# Designing a minibinder against a peptidase C39-like protein

The target is a peptidase C39-like domain-containing protein from Robiginitomaculum sp.

Target sequence: MLKAGAIPNIVAKFCVMLTAITPAFLHSSLANAHEPKLQIRPNAKVYIKPEYRNRIIQNRRYAALPDRAIFLQTDKRWAHKTIGGSNETIKDDGCLVTAVAMALVNLGYPTDPGDLATRLKANRGFNSRGWLVWDGIERATGGHAHAHFFHDKHDNVVRACLSQGYYPLVRFDLPSRKSTHWVMIVRETANGFAIRDPLIKSAQPVLLNTRTKNIHAVRCIGGKPT

Starting binder: MSEEEERLERLVIAGIIRFAEQSFSEPTPEFRVELAAEIQAAAGPDASPREMIGAVYRRALEVNGRPLDFSDEFREAIRE

The two are predicted to dock like this:
Amino acid sequence: MLKAGAIPNIVAKFCVMLTAITPAFLHSSLANAHEPKLQIRPNAKVYIKPEYRNRIIQNRRYAALPDRAIFLQTDKRWAHKTIGGSNETIKDDGCLVTAVAMALVNLGYPTDPGDLATRLKANRGFNSRGWLVWDGIERATGGHAHAHFFHDKHDNVVRACLSQGYYPLVRFDLPSRKSTHWVMIVRETANGFAIRDPLIKSAQPVLLNTRTKNIHAVRCIGGKPT
Amino acid sequence: MSEEEERLERLVIAGIIRFAEQSFSEPTPEFRVELAAEIQAAAGPDASPREMIGAVYRRALEVNGRPLDFSDEFREAIRE
């Protein structure tokens, strides 16, 4: 009679806490994680009109990273390939794989979204829903690249990662598709962060603020830790 | 239930959230609940909070291939 009631007690009792997006005590718990502090390097470019140079705007350093790789998740070379653990395709759900592939190429690791999806599958880089397991990136690249998580305000993490040569990947909601979306930040400018977006074909990076006003998560892709 | 069991239950919840956020690209509230249910099933229907903490640790190790960096309090609870 009462046997089944004991099983869901812990899960049911704390289901509200598990479903909460940002409870205050969870932020405190996450703040206690042992993460290496970011080491800030001056790597900013200052983009100012000459007549404003003496206004101390030039004291703001804007980091920029190489952004050679331009991949779209819709490219027919890989659009139909599935993400591991699911029937979903790179075209429909491959924004993160595509963003990681661009970061890897920019870091000097040759790949593309289709090749990376295959490598991640072979290296337990996806869960059963086709969601990336972050440590799969290190496994799939033989230790050449890592995904770094930091407990700080998202803009602070982005800036620190850029200054250290790490590519910030950022997640936001895409309401028009009722889904989440990931893009790669390649530099900061006076007008905001500039991105490569796996859904937007463009020769030049576009501004993040044309896509979202809110970053919901950051994960930084970098080479071997030093 | 005792204050100690309440504390250990909060550690289980905090551990699951840390595990989900550090390990997966989409640590949604729905996924956290699914992950908790998976871990409960692996630990058994009558698992104590301390047994649940161990199950969280083992599942995170299995998924990542290395120990995650859980809180000091969580790690102490495993050793006890």

All structures and binding outcomes here are computed predictions, and none is an experimental measurement.

## Step 1: R32M and F70H

Problem: Binder Arg32 hydrogen-bonds to the backbone of target Ala20, while binder Phe70 has no steady contact. What happens when both are replaced?

Solution: Predicted binding is much weaker, and the starting binder remains the parent sequence. No reliable pose emerges. Methionine cannot donate arginine's hydrogen bond, but either replacement could be responsible.

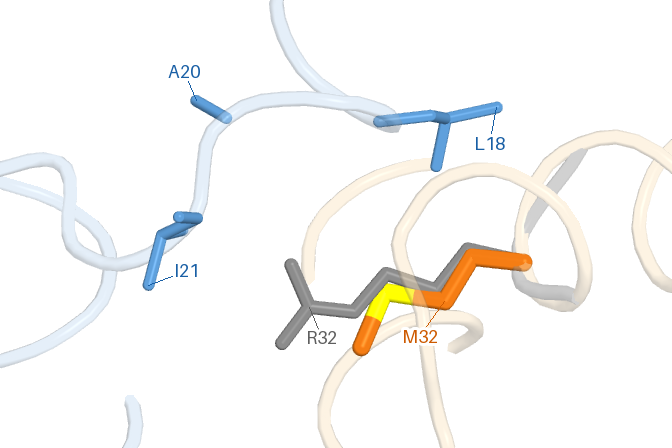
R32M laid onto the earlier pose near target Leu18, Ala20 and Ile21, with the old side chain gray, the new one orange and target residues blue. Throughout, dashed lines are the polar contacts of just the one model drawn; the text counts only contacts that most of the models share.

## Step 2: R18E

Problem: Arg18, in the binder's first helix, rests against target Ala33. What does reversing its charge do?

Solution: The replacement is predicted to strengthen binding and joins the parent sequence. Glu18 hydrogen-bonds to target His27 and His151, probably because a carboxylate is a good acceptor for histidine. Its helix gains packing on target Ile21, Pro23 and Leu26, although binder Glu26 loses a salt bridge to target Arg171.

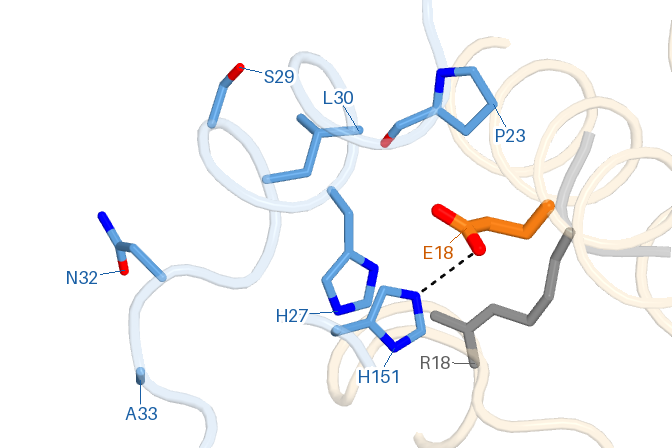
R18E with target His27, Ala33 and His151.

## Step 3: A14E, S23G and D69P

Problem: Binder Ala14 touches target Leu26, Ser23 pairs backbones with target Trp134, and Asp69 hydrogen-bonds to target His151. How does replacing all three fare?

Solution: The variant is far inferior by the score and is discarded. Its placement on the target is uncertain. A charge beside leucine, a flexible glycine and a lost carboxylate are all plausible causes.

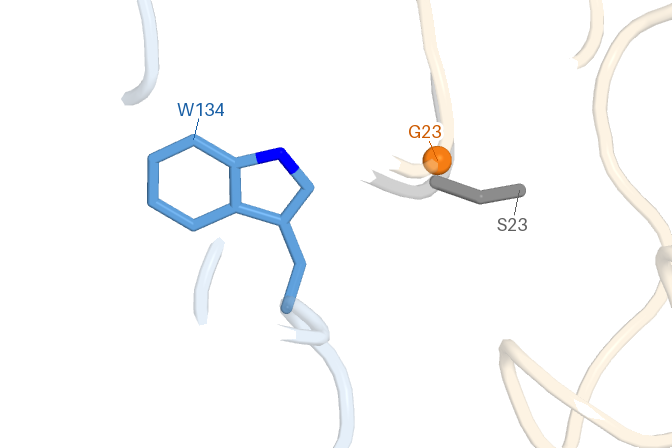
S23G beside target Trp134.

## Step 4: I13A, I17M and Q40M

Problem: Binder Ile13 packs against target Phe14, Met17 and Leu18, and binder Ile17 against target Ile21, Pro23 and Leu26. Binder Gln40 hydrogen-bonds to the backbone of target Ile10. Do other nonpolar side chains make a difference?

Solution: Predicted binding is about the same, so the parent sequence stays. Binder Ala13 touches only target Met17, but the methionine at 17 reaches target Leu18 and Leu26, and Met40 meets target Ile7, Ile10 and Val11. Gains and losses may cancel on this oily surface.

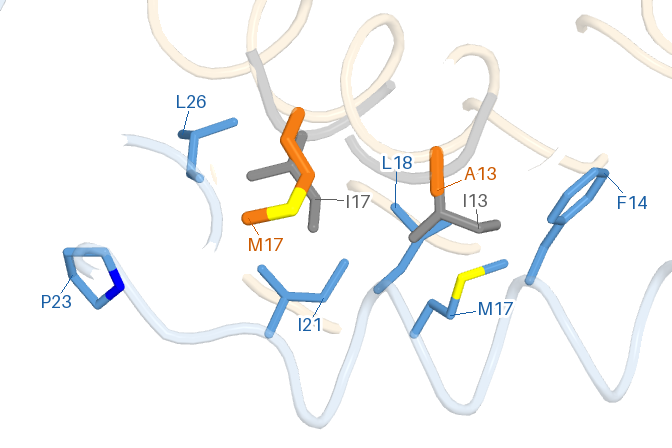
I17M and I13A near target Phe14, Met17, Leu18 and Leu26.

## Step 5: D69S

Problem: Asp69, in a binder loop, lies against target His151 and hydrogen-bonds to it. Can a smaller polar residue do that job?

Solution: Serine is predicted to weaken binding sharply and is rejected. It loses His151 and only grazes target His34. Aspartate's charge and reach probably matter, which could also help explain step 3.

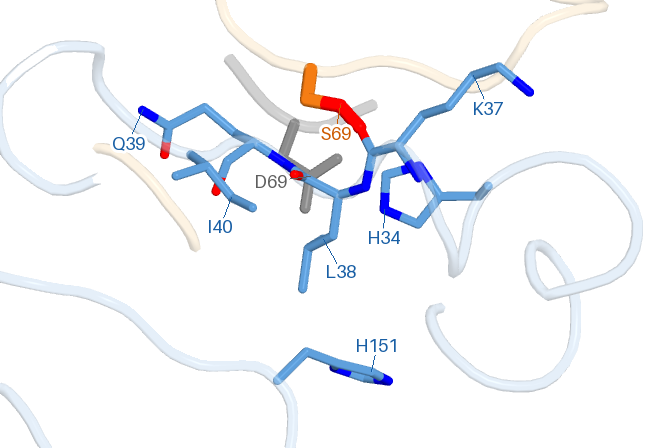
D69S with target His34, Leu38 and His151.

## Step 6: F24Y

Problem: Binder Phe24 sits against target Asn127 and Val133, with its backbone bonded to target Trp134. What does an added hydroxyl do?

Solution: Predicted binding is stronger, and Tyr24 is carried forward. The contacts are unchanged, so they do not explain the gain.

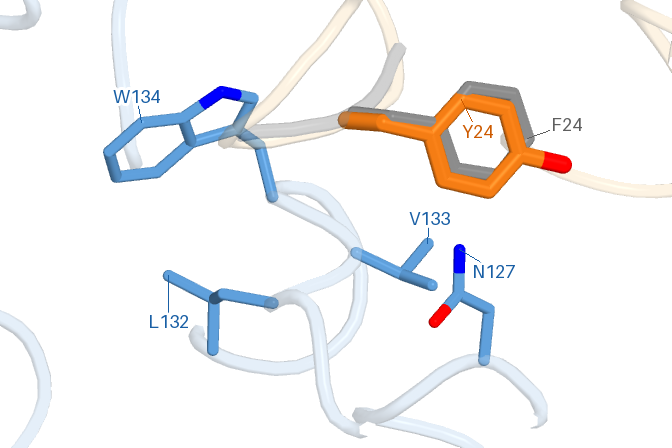
F24Y among target Asn127, Leu132, Val133 and Trp134.

## Step 7: E21Q, V33I and A36T

Problem: Binder Glu21 touches target Pro23 and Phe149, and its backbone bonds to target Arg219. Binder Val33 and Ala36 meet target Cys15 and Val11, respectively. How do these modest replacements fare?

Solution: The score hardly moves, and none is kept. Gln21 retains Phe149 and Arg219, Ile33 reaches target Leu2, Val11 and Thr19, and Thr36 stays on Val11. The main contacts at 21 apparently need no charge.

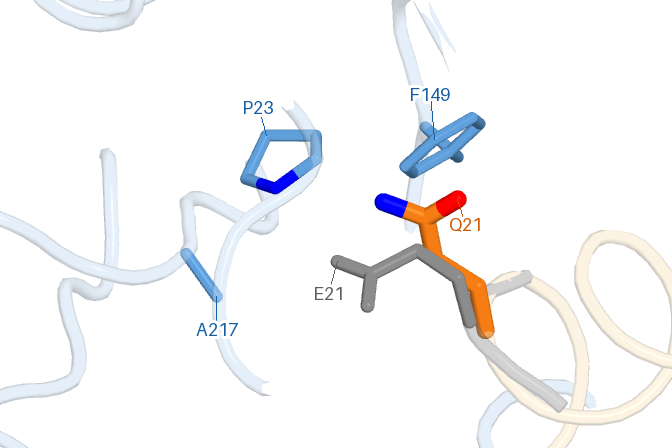
E21Q near target Pro23, Phe149 and Ala217.

## Step 8: Y24L and D72P

Problem: Binder Tyr24 lies against target Asn127 and Val133, while Asp72, in the binder's fourth helix, has no stable partner. What follows from leucine and proline here?

Solution: The pair is predicted to weaken binding greatly and is dropped. The complex cannot be placed with confidence. Position 24 may need an aromatic ring, or proline may disturb the helix.

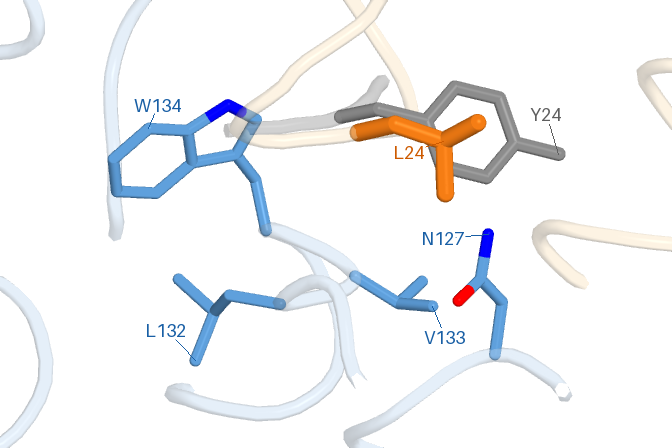
Y24L with target Asn127, Val133 and Trp134.

## Step 9: P27G

Problem: Pro27, in the binder loop after the first helix, only brushes target Arg171. Does its identity matter?

Solution: Predicted binding is far weaker, so proline stays. Gly27 grazes target Trp131 and Arg171, while binder Ala14 and Gln40 lose contacts elsewhere. Proline's rigidity may hold the loop in shape.

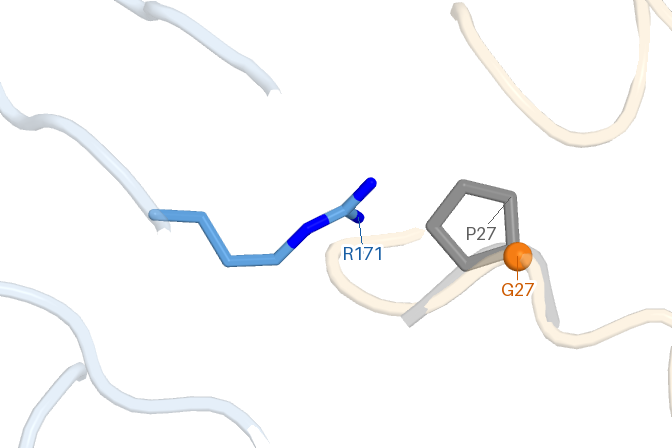
P27G beside target Arg171.

## Step 10: I13K, S23A and I53L

Problem: Binder Ile13 contacts target Phe14 and Leu18, Ser23 pairs backbones with target Trp134, and Ile53 has no lasting contact. What is the combined effect?

Solution: This variant is superior by the score and becomes the parent sequence. The pose shifts: Lys13 only skims target Met17 and Leu18, Ala23 keeps the backbone pairing, and Leu53 still has no steady partner. Binder Gln40 gains a hydrogen bond to the backbone of target Val11. Alanine and leucine may stabilize their helices, but no single replacement can be credited.

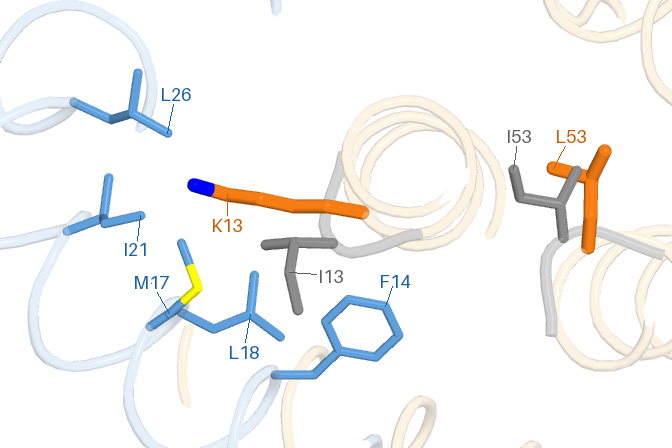
I13K and I53L, with target Phe14, Met17 and Leu18.

## Step 11: K13I and R75Q

Problem: Binder Lys13 skims target Met17 and Leu18, and binder Arg75 lies near the like charge of target Arg41. What if isoleucine returns and that charge goes?

Solution: Predicted binding is essentially unchanged, and the parent sequence stands. In a shifted pose, Ile13 regains target Phe14 and Leu18, while Gln75 has no steady contact. Lysine may be dispensable, unless the two effects offset each other.

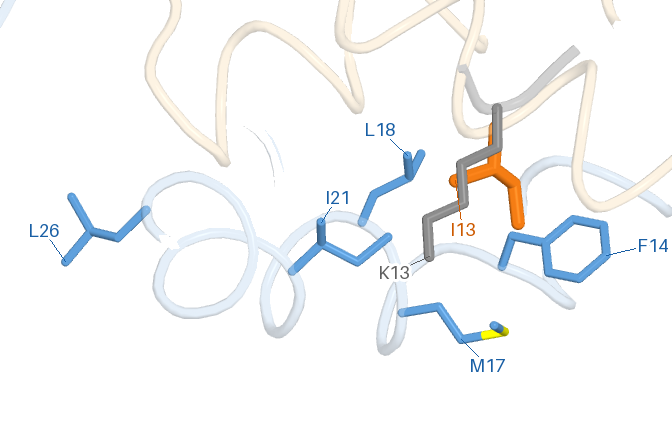
K13I near target Phe14, Met17 and Leu18.

## Step 12: E18R, Q40M and V63T

Problem: Binder Glu18 hydrogen-bonds to target His151, and Gln40 contacts target Pro8 and Val11. Binder Val63 lightly touches target Val133, Asp135 and Arg139. How does this trio of replacements fare?

Solution: Predicted binding is much weaker, and all three are discarded. The pose moves, Met40 meets target Pro23, and Thr63 remains peripheral. Arg18 still bonds to His151, but binder Asp69 stops packing there. Step 2 makes the charge reversal a suspect, though it is not isolated here.

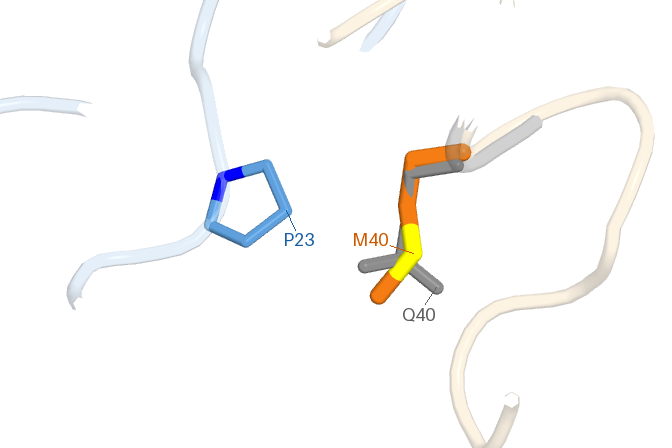
Q40M near target Pro23, with the old binder laid onto the new pose.

## Step 13: D72A

Problem: Binder Asp72 makes no persistent contact with the target. What does alanine do in its place?

Solution: The variant is level by the score and is not adopted. The pose shifts, but Ala72 also lacks a partner. This carboxylate seems unnecessary, so its loss alone is unlikely to explain step 8.

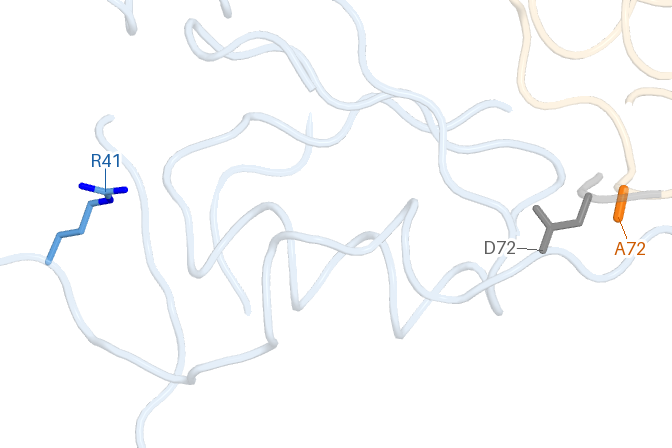
D72A with target Arg41.

## Step 14: E9W and E26W

Problem: Binder Glu9 forms a salt bridge with target Lys13. Binder Glu26 now bridges to target Arg171 again, hydrogen-bonds to Thr180 and touches Trp131. What if both become tryptophan?

Solution: Predicted binding barely changes, and the glutamates stay. In an altered pose, Trp9 lies on target Pro23, Phe25 and Leu26, while Trp26 covers target Trp131, Arg171, Ser179 and Thr180. The added packing may just repay the lost polar bonds.

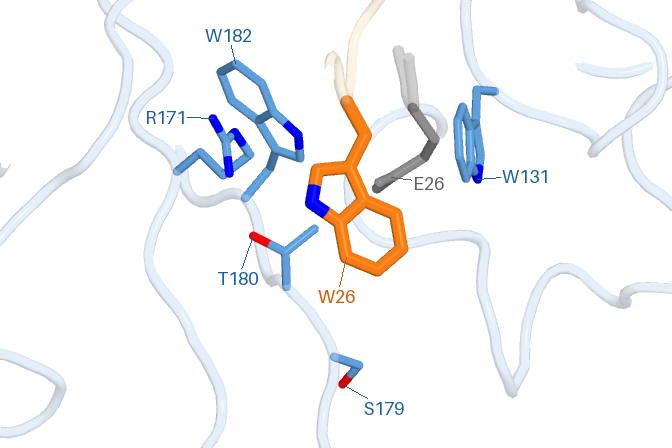
W26, introduced by E26W, among target Trp131, Arg171, Ser179 and Thr180.

## Step 15: T28I and F70Q

Problem: Binder loop residues Thr28 and Phe70 lightly touch target Trp131 and Arg41, respectively. What comes of making one nonpolar and the other polar?

Solution: The pair is inferior by the score and is set aside. Ile28 packs on Trp131, but Gln70 has no steady contact, and the pose shifts so that binder Gln40 leaves target Pro8 and Val11. Phe70 is also replaced in step 1, hinting that its ring matters, though neither step isolates it.

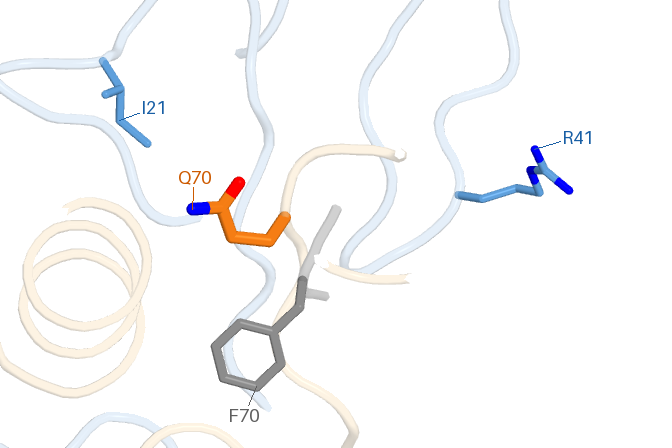
F70Q with target Ile21 and Arg41.

## Step 16: P49M

Problem: Pro49, in the binder's third helix, rests on target Ile10. How does a longer, flexible side chain compare?

Solution: Predicted binding is much the same, and proline is retained. The pose moves and Met49 finds no steady partner, suggesting that the Ile10 contact contributes little.

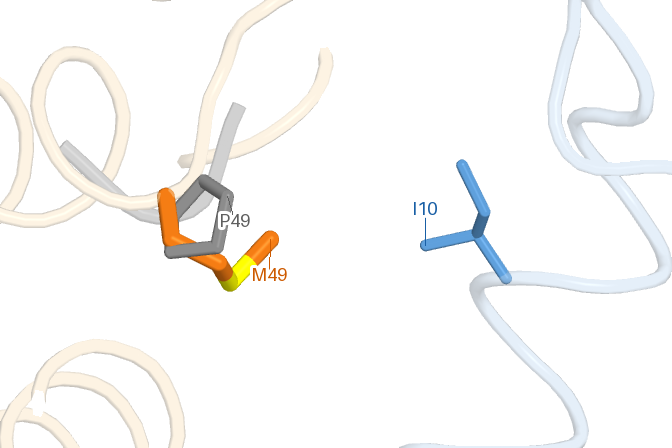
P49M with target Ile10.

## Step 17: E9Q and I17L

Problem: Binder Glu9 pairs with target Lys13, and binder Ile17 now packs against target Leu30. What do a neutral amide and a differently branched side chain bring?

Solution: Together they are predicted to strengthen binding, and both are kept. Gln9 has no steady contact, while Leu17 stays on Leu30. As the pose shifts, binder Lys13 gains target Leu26 and Ser29, and binder Ile16 gains Leu30. Closer seating of the first helix may explain the gain, but neither replacement is tested alone.

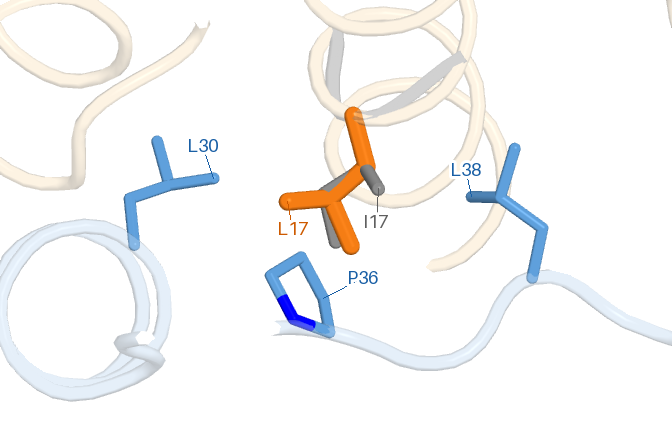
I17L near target Leu30, Pro36 and Leu38, with the old binder laid onto the new pose.

## What this target wants from a binder

The best design carries E9Q, I13K, I17L, R18E, S23A, F24Y and I53L. Its interface is modelled with confidence, and its predicted binding is far stronger than the starting binder's.

Final binder: MSEEEERLQRLVKAGILEFAEQAYSEPTPEFRVELAAEIQAAAGPDASPREMLGAVYRRALEVNGRPLDFSDEFREAIRE

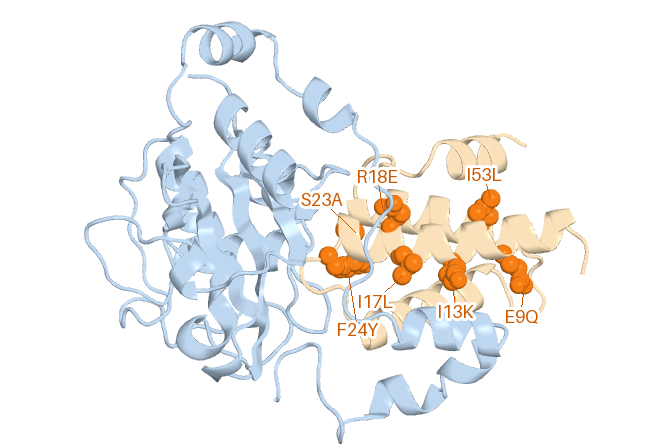
The final complex, with the target pale blue, the binder pale orange and side chains that differ from the start as orange spheres.

The predictions favor acidic side chains at binder positions 18 and 69, each supported by a single replacement. In the final model, both hydrogen-bond to target His151 and form salt bridges with target Arg41.

They also favor an aromatic residue at 24, with tyrosine ahead of phenylalanine, and proline at 27. Binder residues 23 to 25 form backbone hydrogen bonds with target Leu132 and Trp134, an arrangement that persists from start to finish and probably depends on a firm loop.

Nonpolar binder residues 16, 17 and 33 gather around target Leu30, although contacts with this part of the target move between models. Binder Phe31 packs on target Trp131, and binder Glu34 and Arg66 pair with target Arg129 and Asp135, respectively, but these three are never varied.

The predictions argue against arginine at 18, serine at 69 and glycine at 27. Glycine at 23, leucine at 24, methionine at 32, proline at 69 or 72, and removal of Phe70 are suspect only as parts of combined changes. Extra hydrophobic bulk brings no predicted gain in the combinations tried.